Target, the copper chaperone CopZ from Desulfuribacillus: MDTNTIKVEGMSCGHCKMSIESALTSLEGVNSAVVNLSNKTVEITFNKNVVNLDKIKEVVEDQGFDVYL

Starting antibody Fv: VH: EVQLLESGGGVVQPGGSLRLSCAASGFTFKFSEMNWVRQAPGRGLEWVSAIYNGGRNTYYADSVKGRFTISRDNSKNTLYLQMNSLRAEDTAVYYCAKYGVTELEDGTYVYEDYWGQGTLVTVSS VL: DIVMTQSPLSLPVTPGEPASISCRSSQSLVDNNGDTFLDWYLQKPGQSPQLLIYLVSNRASGVPDRFSGSGSGTDFTLKISRVEAEDVGVYYCMQDLQMPLTFGQGTRLEIK

Folding the sequences together gives this model.
């Protein structure tokens, strides 16, 4: 399991946080996802043999936010 | 200083259309989810619609779904609400609003909301 | 949809006395990480709403410390320790956990 923190712009409030966390935890290989609204970050714990950061970025961007790796 | 300034309200007959605009300044608009909230005369607040950064993800209250379309132009820092098939119950002051964590022009983050002054939409039967 | 229910809907208060407003949600406002997404707004006569309290208990910038928020889960309270004439207006709770965003009916605070 790898843990990475990624920068995500546009996360303002609770429904944004829920949207991102739900989408990421539904993705196979993701163990946990925690949004920090104050820092504009998401901390993801994932199985690198199943999913990679490019896929994680794609999932977050589909929710309407901007990811910086 | 953050500013939100609504325009486009007016009087319209049932079944008519109006387009509202909200000019934004003082914060990083392109990284901000934006909302429309309305308040009928003498009544409480009702959330109407929201739109995320790139404009692709949009959300509507059931009462307006299919009739209203929210959109944004990030190059002009402007939020829109296209209102079609208007009904008497759509009569309200419409506010443009930004909630939660906001990136100001200097790059700092604050937890503050911002509301415009509102624009009145009257649908006379 | 999360229904937000306020009480009382009308609150006449003598200046200098405390006031308390209740807000209940039809389901928990706590997310998977323990954060609670309940905000309070004041709409003064003739003005747009303004944020008073965010995330249950944090005062917004410029809000006097006589305002305080508390609660958990589904049951929340806004308190004003000593009401002043400038506190007149309609108070709303709002949940920001999920779409659609929903407000309480409003509590009209008046000086009697």

The site centred on target residues Gly10 to Met18, flanked by Glu9 and Asp62 to Asp66 and by Leu37 and Lys40. Binder residues carry the prefix H: (heavy) or L: (light), and target residues have none. Numbering is sequential along each chain. All structures and outcomes were computed, and none was tested experimentally. Each design was built on and compared with the baseline, the best design so far.

## Design 1

In H:Glu33Asp + H:Gly100Ser + H:Glu103Lys, the old H:Glu33 had touched Ser12 and hydrogen-bonded to His15, H:Gly100 had grazed Ser12, and H:Glu103 had lain near the like-charged Glu9. Carrying these mutations, the binder formed a far weaker predicted interaction than the baseline. The pose changed, with H:Asp33 bonding to Ser19 and H:Lys103 pairing with Asp66. The shorter acid or the reversed charge may have displaced the binder.

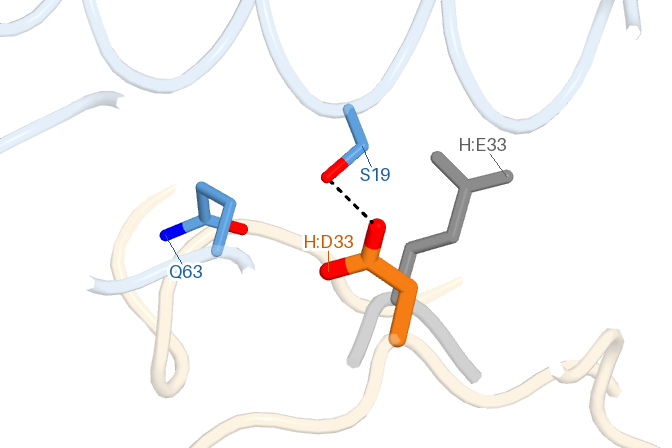
H:Glu33Asp near Ser19 and Gln63, with the old binder superposed (old side chain gray, new orange, target blue). Here and below, any dashes link polar atoms that lie close in one sampled model; some don't hold up in repeat predictions, and the text doesn't count them.

## Design 2

H:Tyr99Phe + H:Tyr111Trp changed CDR-H3, where H:Tyr99 had skimmed Ser12 and H:Tyr111 had lacked lasting contact. With these applied, binding was expected to strengthen, and this became the baseline. Both new rings only brushed Ser12, and H:Phe99 also Cys13, so the contacts did not explain the gain.

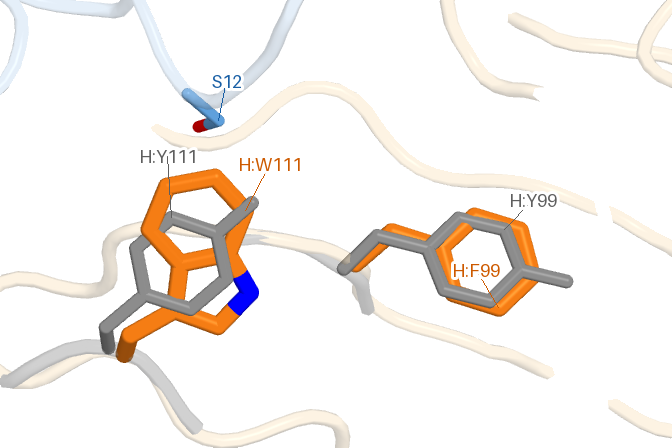
H:Tyr99Phe + H:Tyr111Trp near Ser12.

## Design 3

In H:Asn53Gln + H:Gly100Val, the asparagine had hydrogen-bonded to Asp66 and the Glu9 and Gly64 backbones, while the glycine had grazed Ser12 and Cys13. The variant bound far worse, as modelled. H:Gln53 kept only the Glu9 bond and leaned on Phe65, and H:Val100 added little. The longer amide may have fitted this polar network poorly.

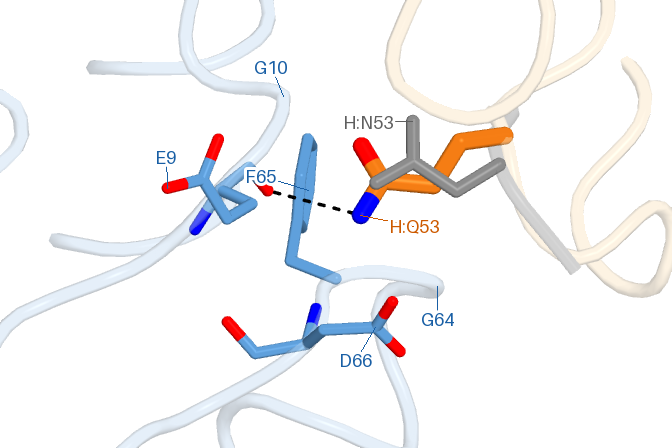
H:Asn53Gln with Glu9, Gly64, Phe65 and Asp66.

## Design 4

H:Phe31Met + H:Thr102Glu + L:Leu97Ile replaced a ring lying against Glu9, Asp66 and Tyr68, a threonine without stable contact, and a leucine against Met18. The prediction: likely a far poorer binder than the baseline. H:Met31 kept Glu9 and gained a backbone bond to Gly10 but left Asp66 and Tyr68, perhaps for want of a flat face. H:Glu102 grazed Lys40, and L:Ile97 retained Met18.

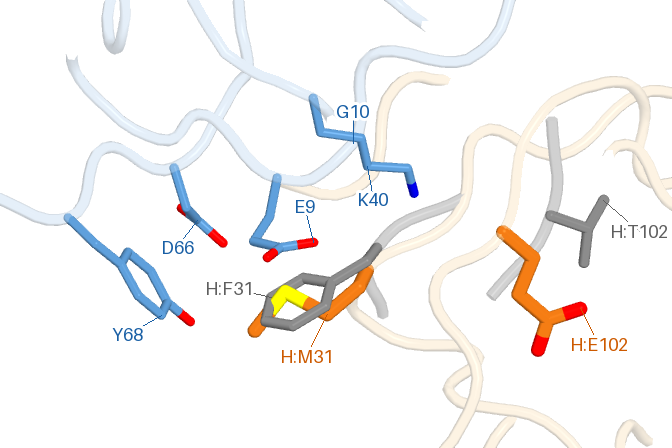
H:Phe31Met + H:Thr102Glu with Glu9, Lys40, Asp66 and Tyr68.

## Design 5

H:Thr102Glu + L:Leu97Ile again replaced the unengaged threonine and the leucine against Met18. Per the model, this probably lowered affinity. The new residues behaved as before, while hydrogen bonds to Glu9 and Ser12 were lost elsewhere. The drop was smaller than in design 4, suggesting that H:Phe31Met had carried its own cost.

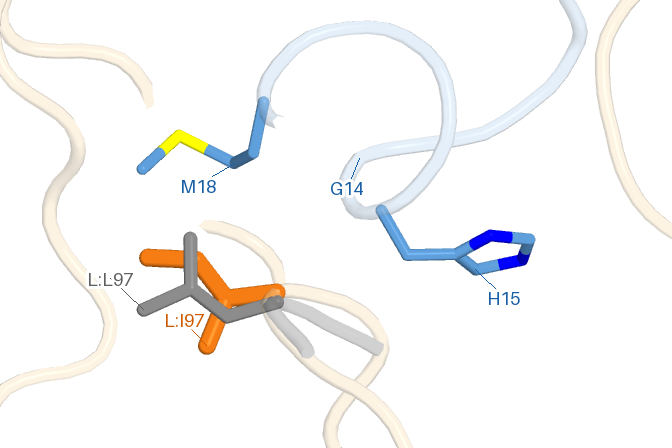
L:Leu97Ile with Gly14, His15 and Met18.

## Design 6

H:Phe31Trp + L:Phe37Ser altered the heavy-chain ring on Glu9, Asp66 and Tyr68 and the light-chain ring on Gly14, Lys17 and Leu37. Under this variant, interaction was predicted to be disfavoured. H:Trp31 held only Glu9, and L:Ser37 scarcely reached Gly14. Reduced packing at either position could have been responsible.

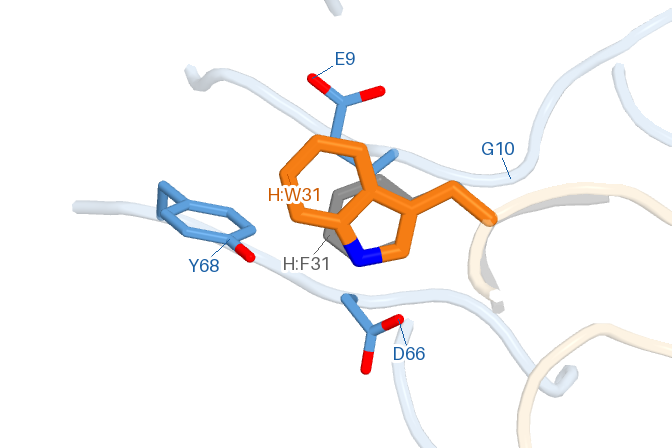
H:Phe31Trp with Glu9, Asp66 and Tyr68.

## Design 7

In H:Tyr52Asn + H:Lys98Tyr, the old tyrosine had hydrogen-bonded to His15 and contacted Cys16, Gly64 and Phe65, and the lysine had bonded to Ser12. Carrying both, the binder formed a weaker computed interaction. H:Asn52 bonded only to the Gly64 backbone, and H:Tyr98 merely rested against Ser12. A small amide probably could not span the surface that the ring had covered.

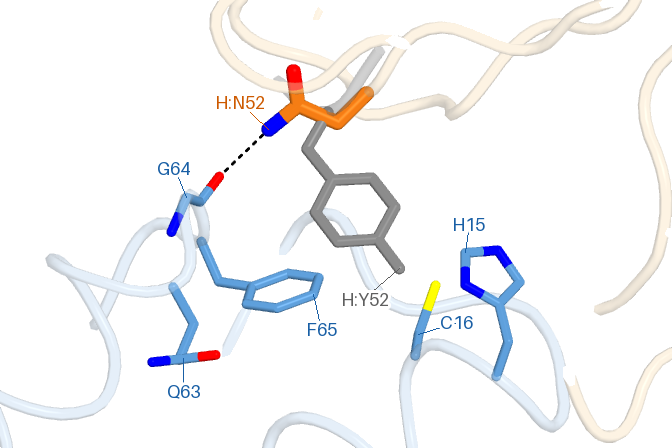
H:Tyr52Asn with His15, Cys16, Gly64 and Phe65.

## Design 8

L:Asp35Tyr + L:Leu101Tyr replaced an aspartate at the fringe of Lys17 and a leucine against His15. With these applied, binding was expected to weaken greatly. The binder could not be placed reliably, so crowding by the larger rings remained conjecture.

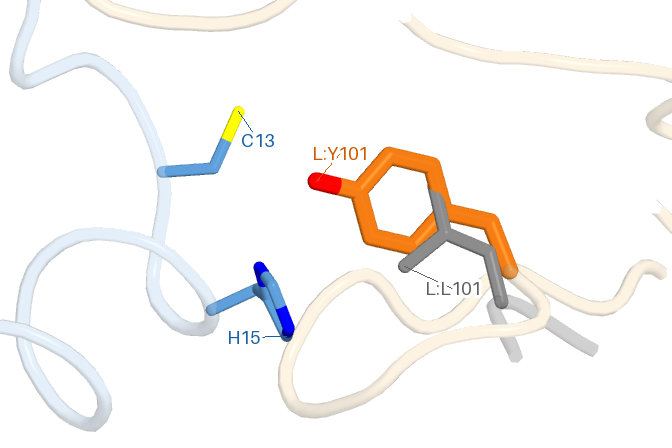
L:Leu101Tyr with Cys13 and His15.

## Design 9

Before H:Gly54Phe + H:Val101Ala + H:Tyr109Leu, the glycine had skimmed Gly64, and the valine had bonded through its backbone to Ser12 and touched Leu37 and Lys40. The tyrosine had bonded to Lys7 and Glu9 and contacted Asn39 and Lys40. The variant was predicted to bind far worse. H:Phe54 met Asp66, H:Ala101 kept only Ser12, and H:Leu109 lay against Ser38 and Lys40. Less packing and unreplaced polar contacts may both have contributed.

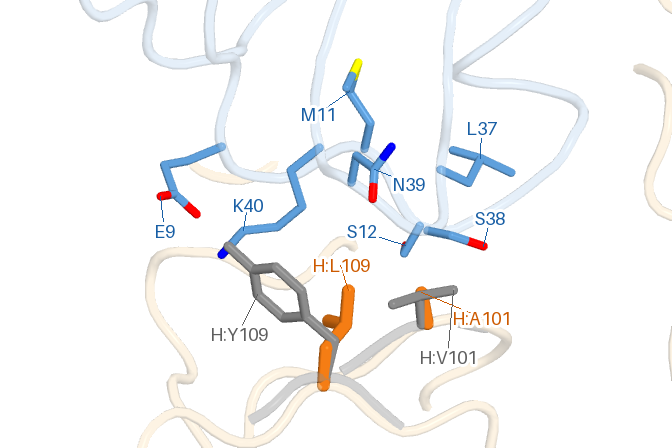
H:Val101Ala + H:Tyr109Leu with Glu9, Ser12, Leu37 and Lys40.

## Design 10

H:Tyr109Thr + L:Asp96Tyr removed the tyrosine bonded to Lys7 and Glu9 and an aspartate that had touched Cys13 and bonded to Gly14 and His15. The prediction: likely a much poorer binder. H:Thr109 hardly reached Lys40. L:Tyr96 kept Cys13 and the His15 backbone bond but lost its other hydrogen bonds. Thinner polar contact at both positions was a plausible cause.

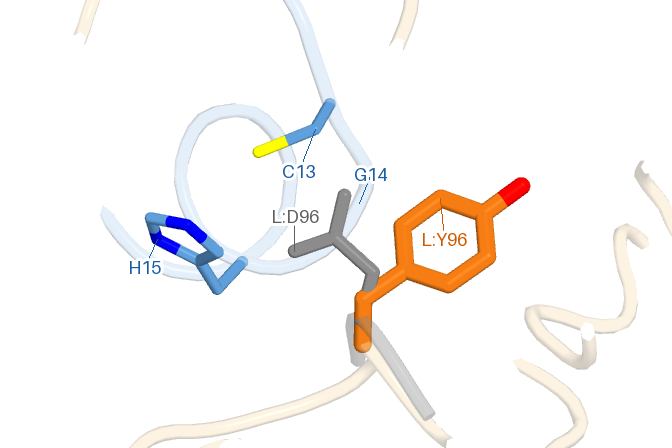
L:Asp96Tyr with Cys13, Gly14 and His15.

## Design 11

In H:Glu33Asp + H:Asn57Tyr + H:Gly100Ser, the glutamate had engaged Ser12 and Cys16, the asparagine had touched Gln63 and bonded to the Asp62 and Gly64 backbones, and the glycine had grazed Ser12 and Cys13. Per the model, affinity probably fell sharply. H:Asp33 and H:Ser100 bonded to Ser12, but H:Asp33 missed Cys16 and H:Tyr57 traded the Gly64 bond for packing. As in design 1, aspartate may have been too short, although it was never tested alone.

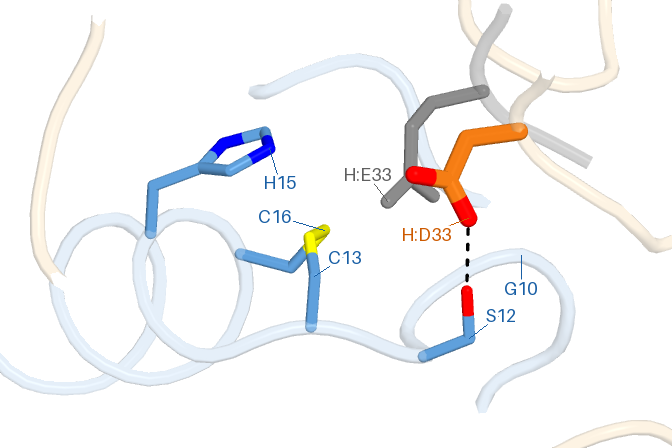
H:Glu33Asp with Ser12, His15 and Cys16.

## Design 12

H:Tyr109Asp + L:Leu97Ile + L:Met99Gln changed the tyrosine spanning Lys7, Glu9, Asn39 and Lys40, the leucine on Met18 and the methionine on His15. Under this variant, interaction was predicted to be favoured, and all three mutations entered the baseline. H:Asp109 and H:Glu103 formed salt bridges with Lys40, while the new light-chain residues kept the same partners. Charge pairing may have outweighed hydrogen bonds lost at Ser12, though no mutation was isolated.

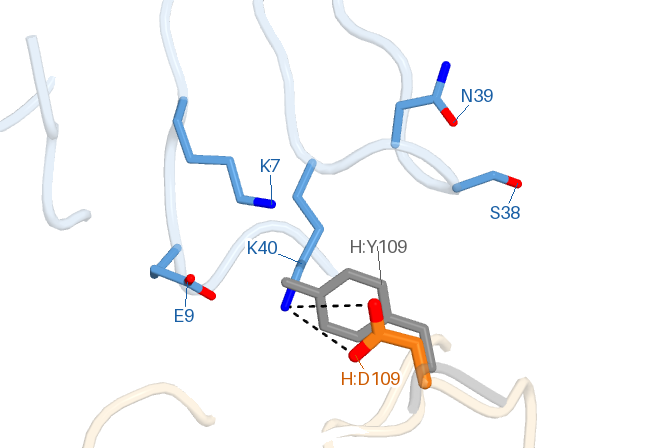
H:Tyr109Asp with Lys7, Glu9, Asn39 and Lys40.

## Design 13

H:Asn57Tyr + L:Leu101Glu replaced the amide bonded to the Asp62 and Gly64 backbones and the leucine against His15. Carrying these, the binder formed a far weaker modelled interaction. H:Tyr57 again lost the Gly64 bond, and L:Glu101 scarcely met His15. Either that loss or the cost of desolvating a new charge could have been responsible.

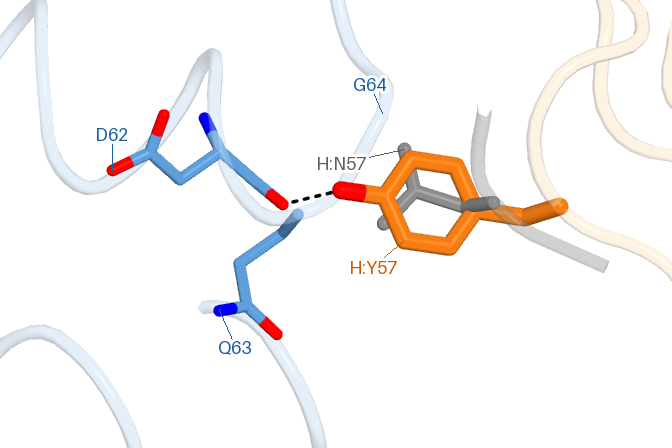
H:Asn57Tyr with Asp62, Gln63 and Gly64.

## Design 14

In H:Asn53Tyr + L:Phe37Tyr, the asparagine had bonded to Glu9 and Asp66, and the phenylalanine had covered Gly14, Lys17 and Leu37. With both applied, binding was expected to weaken markedly. H:Tyr53 contacted Glu9, Gly10 and Phe65 and bonded to Asp66, but H:Phe31 lost Asp66 and L:Tyr37 kept only Gly14. The added bulk may have disturbed neighbouring contacts.

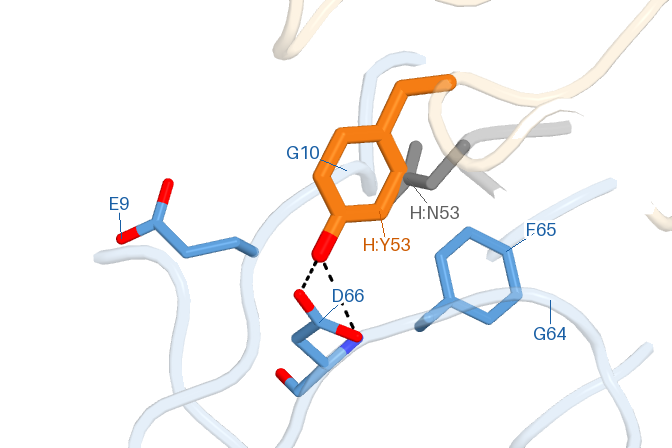
H:Asn53Tyr with Glu9, Gly10, Phe65 and Asp66.

## Design 15

H:Phe31Arg + H:Gly54Asn + L:Gln99Thr altered the ring on Glu9, Asp66 and Tyr68, the glycine near Gly64 and the glutamine on His15. The variant bound worse, as computed. H:Asn54 met Gly64 and L:Thr99 retained His15, but H:Arg31 formed no salt bridge with the nearby acids, and H:Asn53 lost its bonds to them. This patch seemed to suit a ring better than a flexible cation.

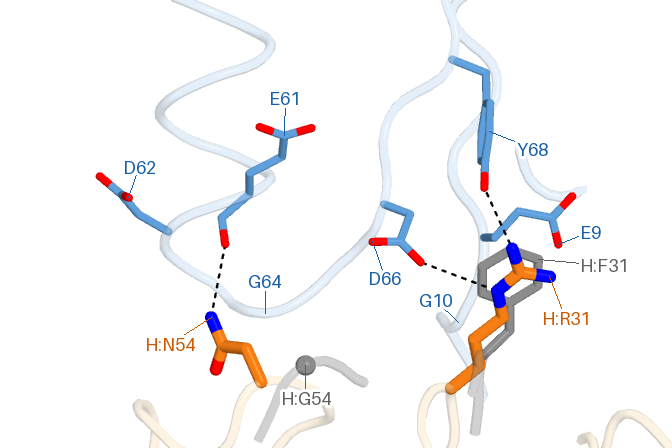
H:Phe31Arg + H:Gly54Asn with Glu9, Gly64, Asp66 and Tyr68.

## Design 16

H:Gly54Leu + H:Val101Ile enlarged the glycine near Gly64 and the valine bonded to the Ser12 backbone. The prediction: likely a poorer binder. H:Leu54 engaged Gly64 and Phe65, and H:Ile101 kept the backbone bond and reached Leu37. Packing was lost elsewhere at His15 and Lys40, but the contacts offered no clear explanation.

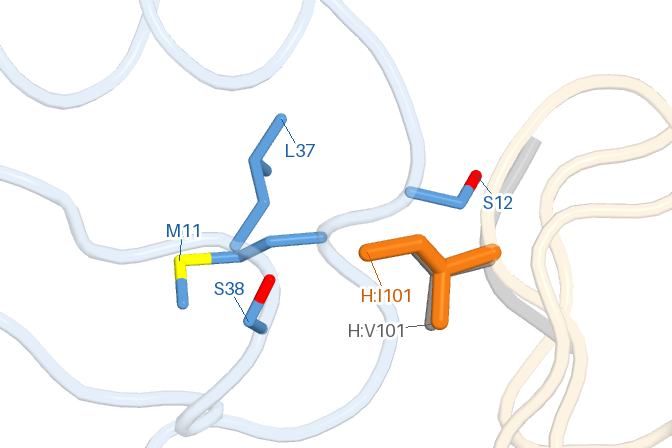
H:Val101Ile with Ser12 and Leu37.

## Design 17

H:Gly54His + L:Asp31Gly replaced the glycine near Gly64 and an aspartate salt-bridged to Lys17. Per the model, this probably boosted affinity, and both mutations were kept. H:His54 lay against Asp66 and hydrogen-bonded to it, which phenylalanine, asparagine and leucine had not done, while L:Gly31 only brushed Met18. The new bond may have offset the lost salt bridge, although the two effects were not separated.

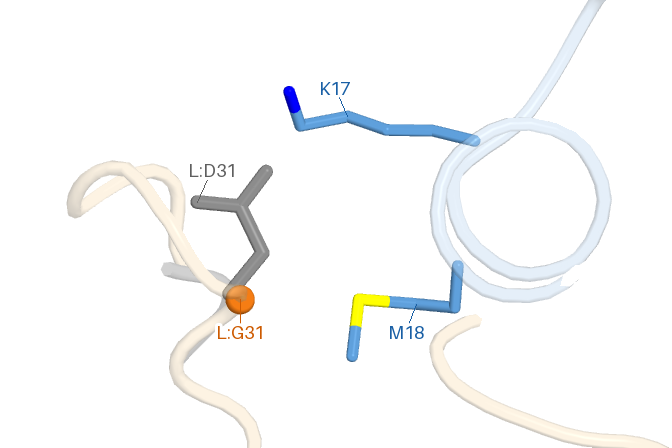
L:Asp31Gly with Lys17 and Met18.

## Final design and target preferences

Design 17 was best overall, with far better predicted binding than the start. It carried H:Gly54His + H:Tyr99Phe + H:Tyr109Asp + H:Tyr111Trp + L:Asp31Gly + L:Leu97Ile + L:Met99Gln.

Final sequence: VH: EVQLLESGGGVVQPGGSLRLSCAASGFTFKFSEMNWVRQAPGRGLEWVSAIYNHGRNTYYADSVKGRFTISRDNSKNTLYLQMNSLRAEDTAVYYCAKFGVTELEDGTDVWEDYWGQGTLVTVSS VL: DIVMTQSPLSLPVTPGEPASISCRSSQSLVGNNGDTFLDWYLQKPGQSPQLLIYLVSNRASGVPDRFSGSGSGTDFTLKISRVEAEDVGVYYCMQDIQQPLTFGQGTRLEIK

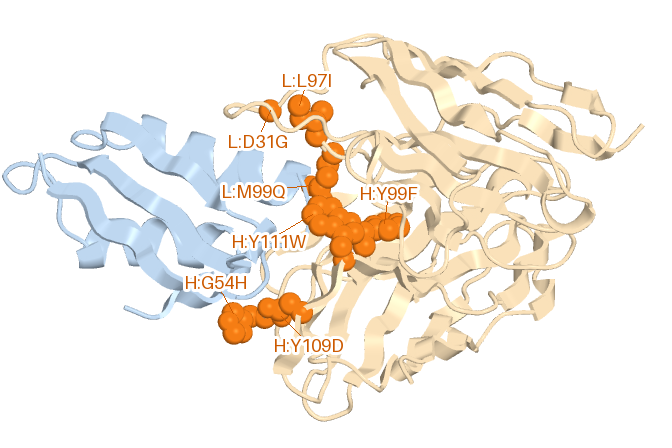
The final complex, with the target pale blue, the binder pale orange and mutated side chains as orange spheres.

Because mutations came in groups, preferences at single positions remained inferences. The predictions favoured aromatic packing by H:Phe31 on Glu9 and Asp66, H:Tyr52 between His15 and Phe65, and L:Phe37 on Gly14 and Lys17. They favoured short amides at H:53 and H:57 for bonding to the target backbone, H:Val101 at Ser12, and the acids H:Glu33 and L:Asp96 with the aliphatic L:Leu101 around His15.

Predicted gains accompanied an acid at H:109 facing Lys40, a histidine at H:54 bonding to Asp66, and phenylalanine and tryptophan at H:99 and H:111. The salt bridge to Lys17 appeared dispensable. The predictions argued against replacing the rings at H:31, H:52 and L:37, shortening H:Glu33, enlarging the two asparagines or L:Asp96, and placing a ring or an acid at L:101.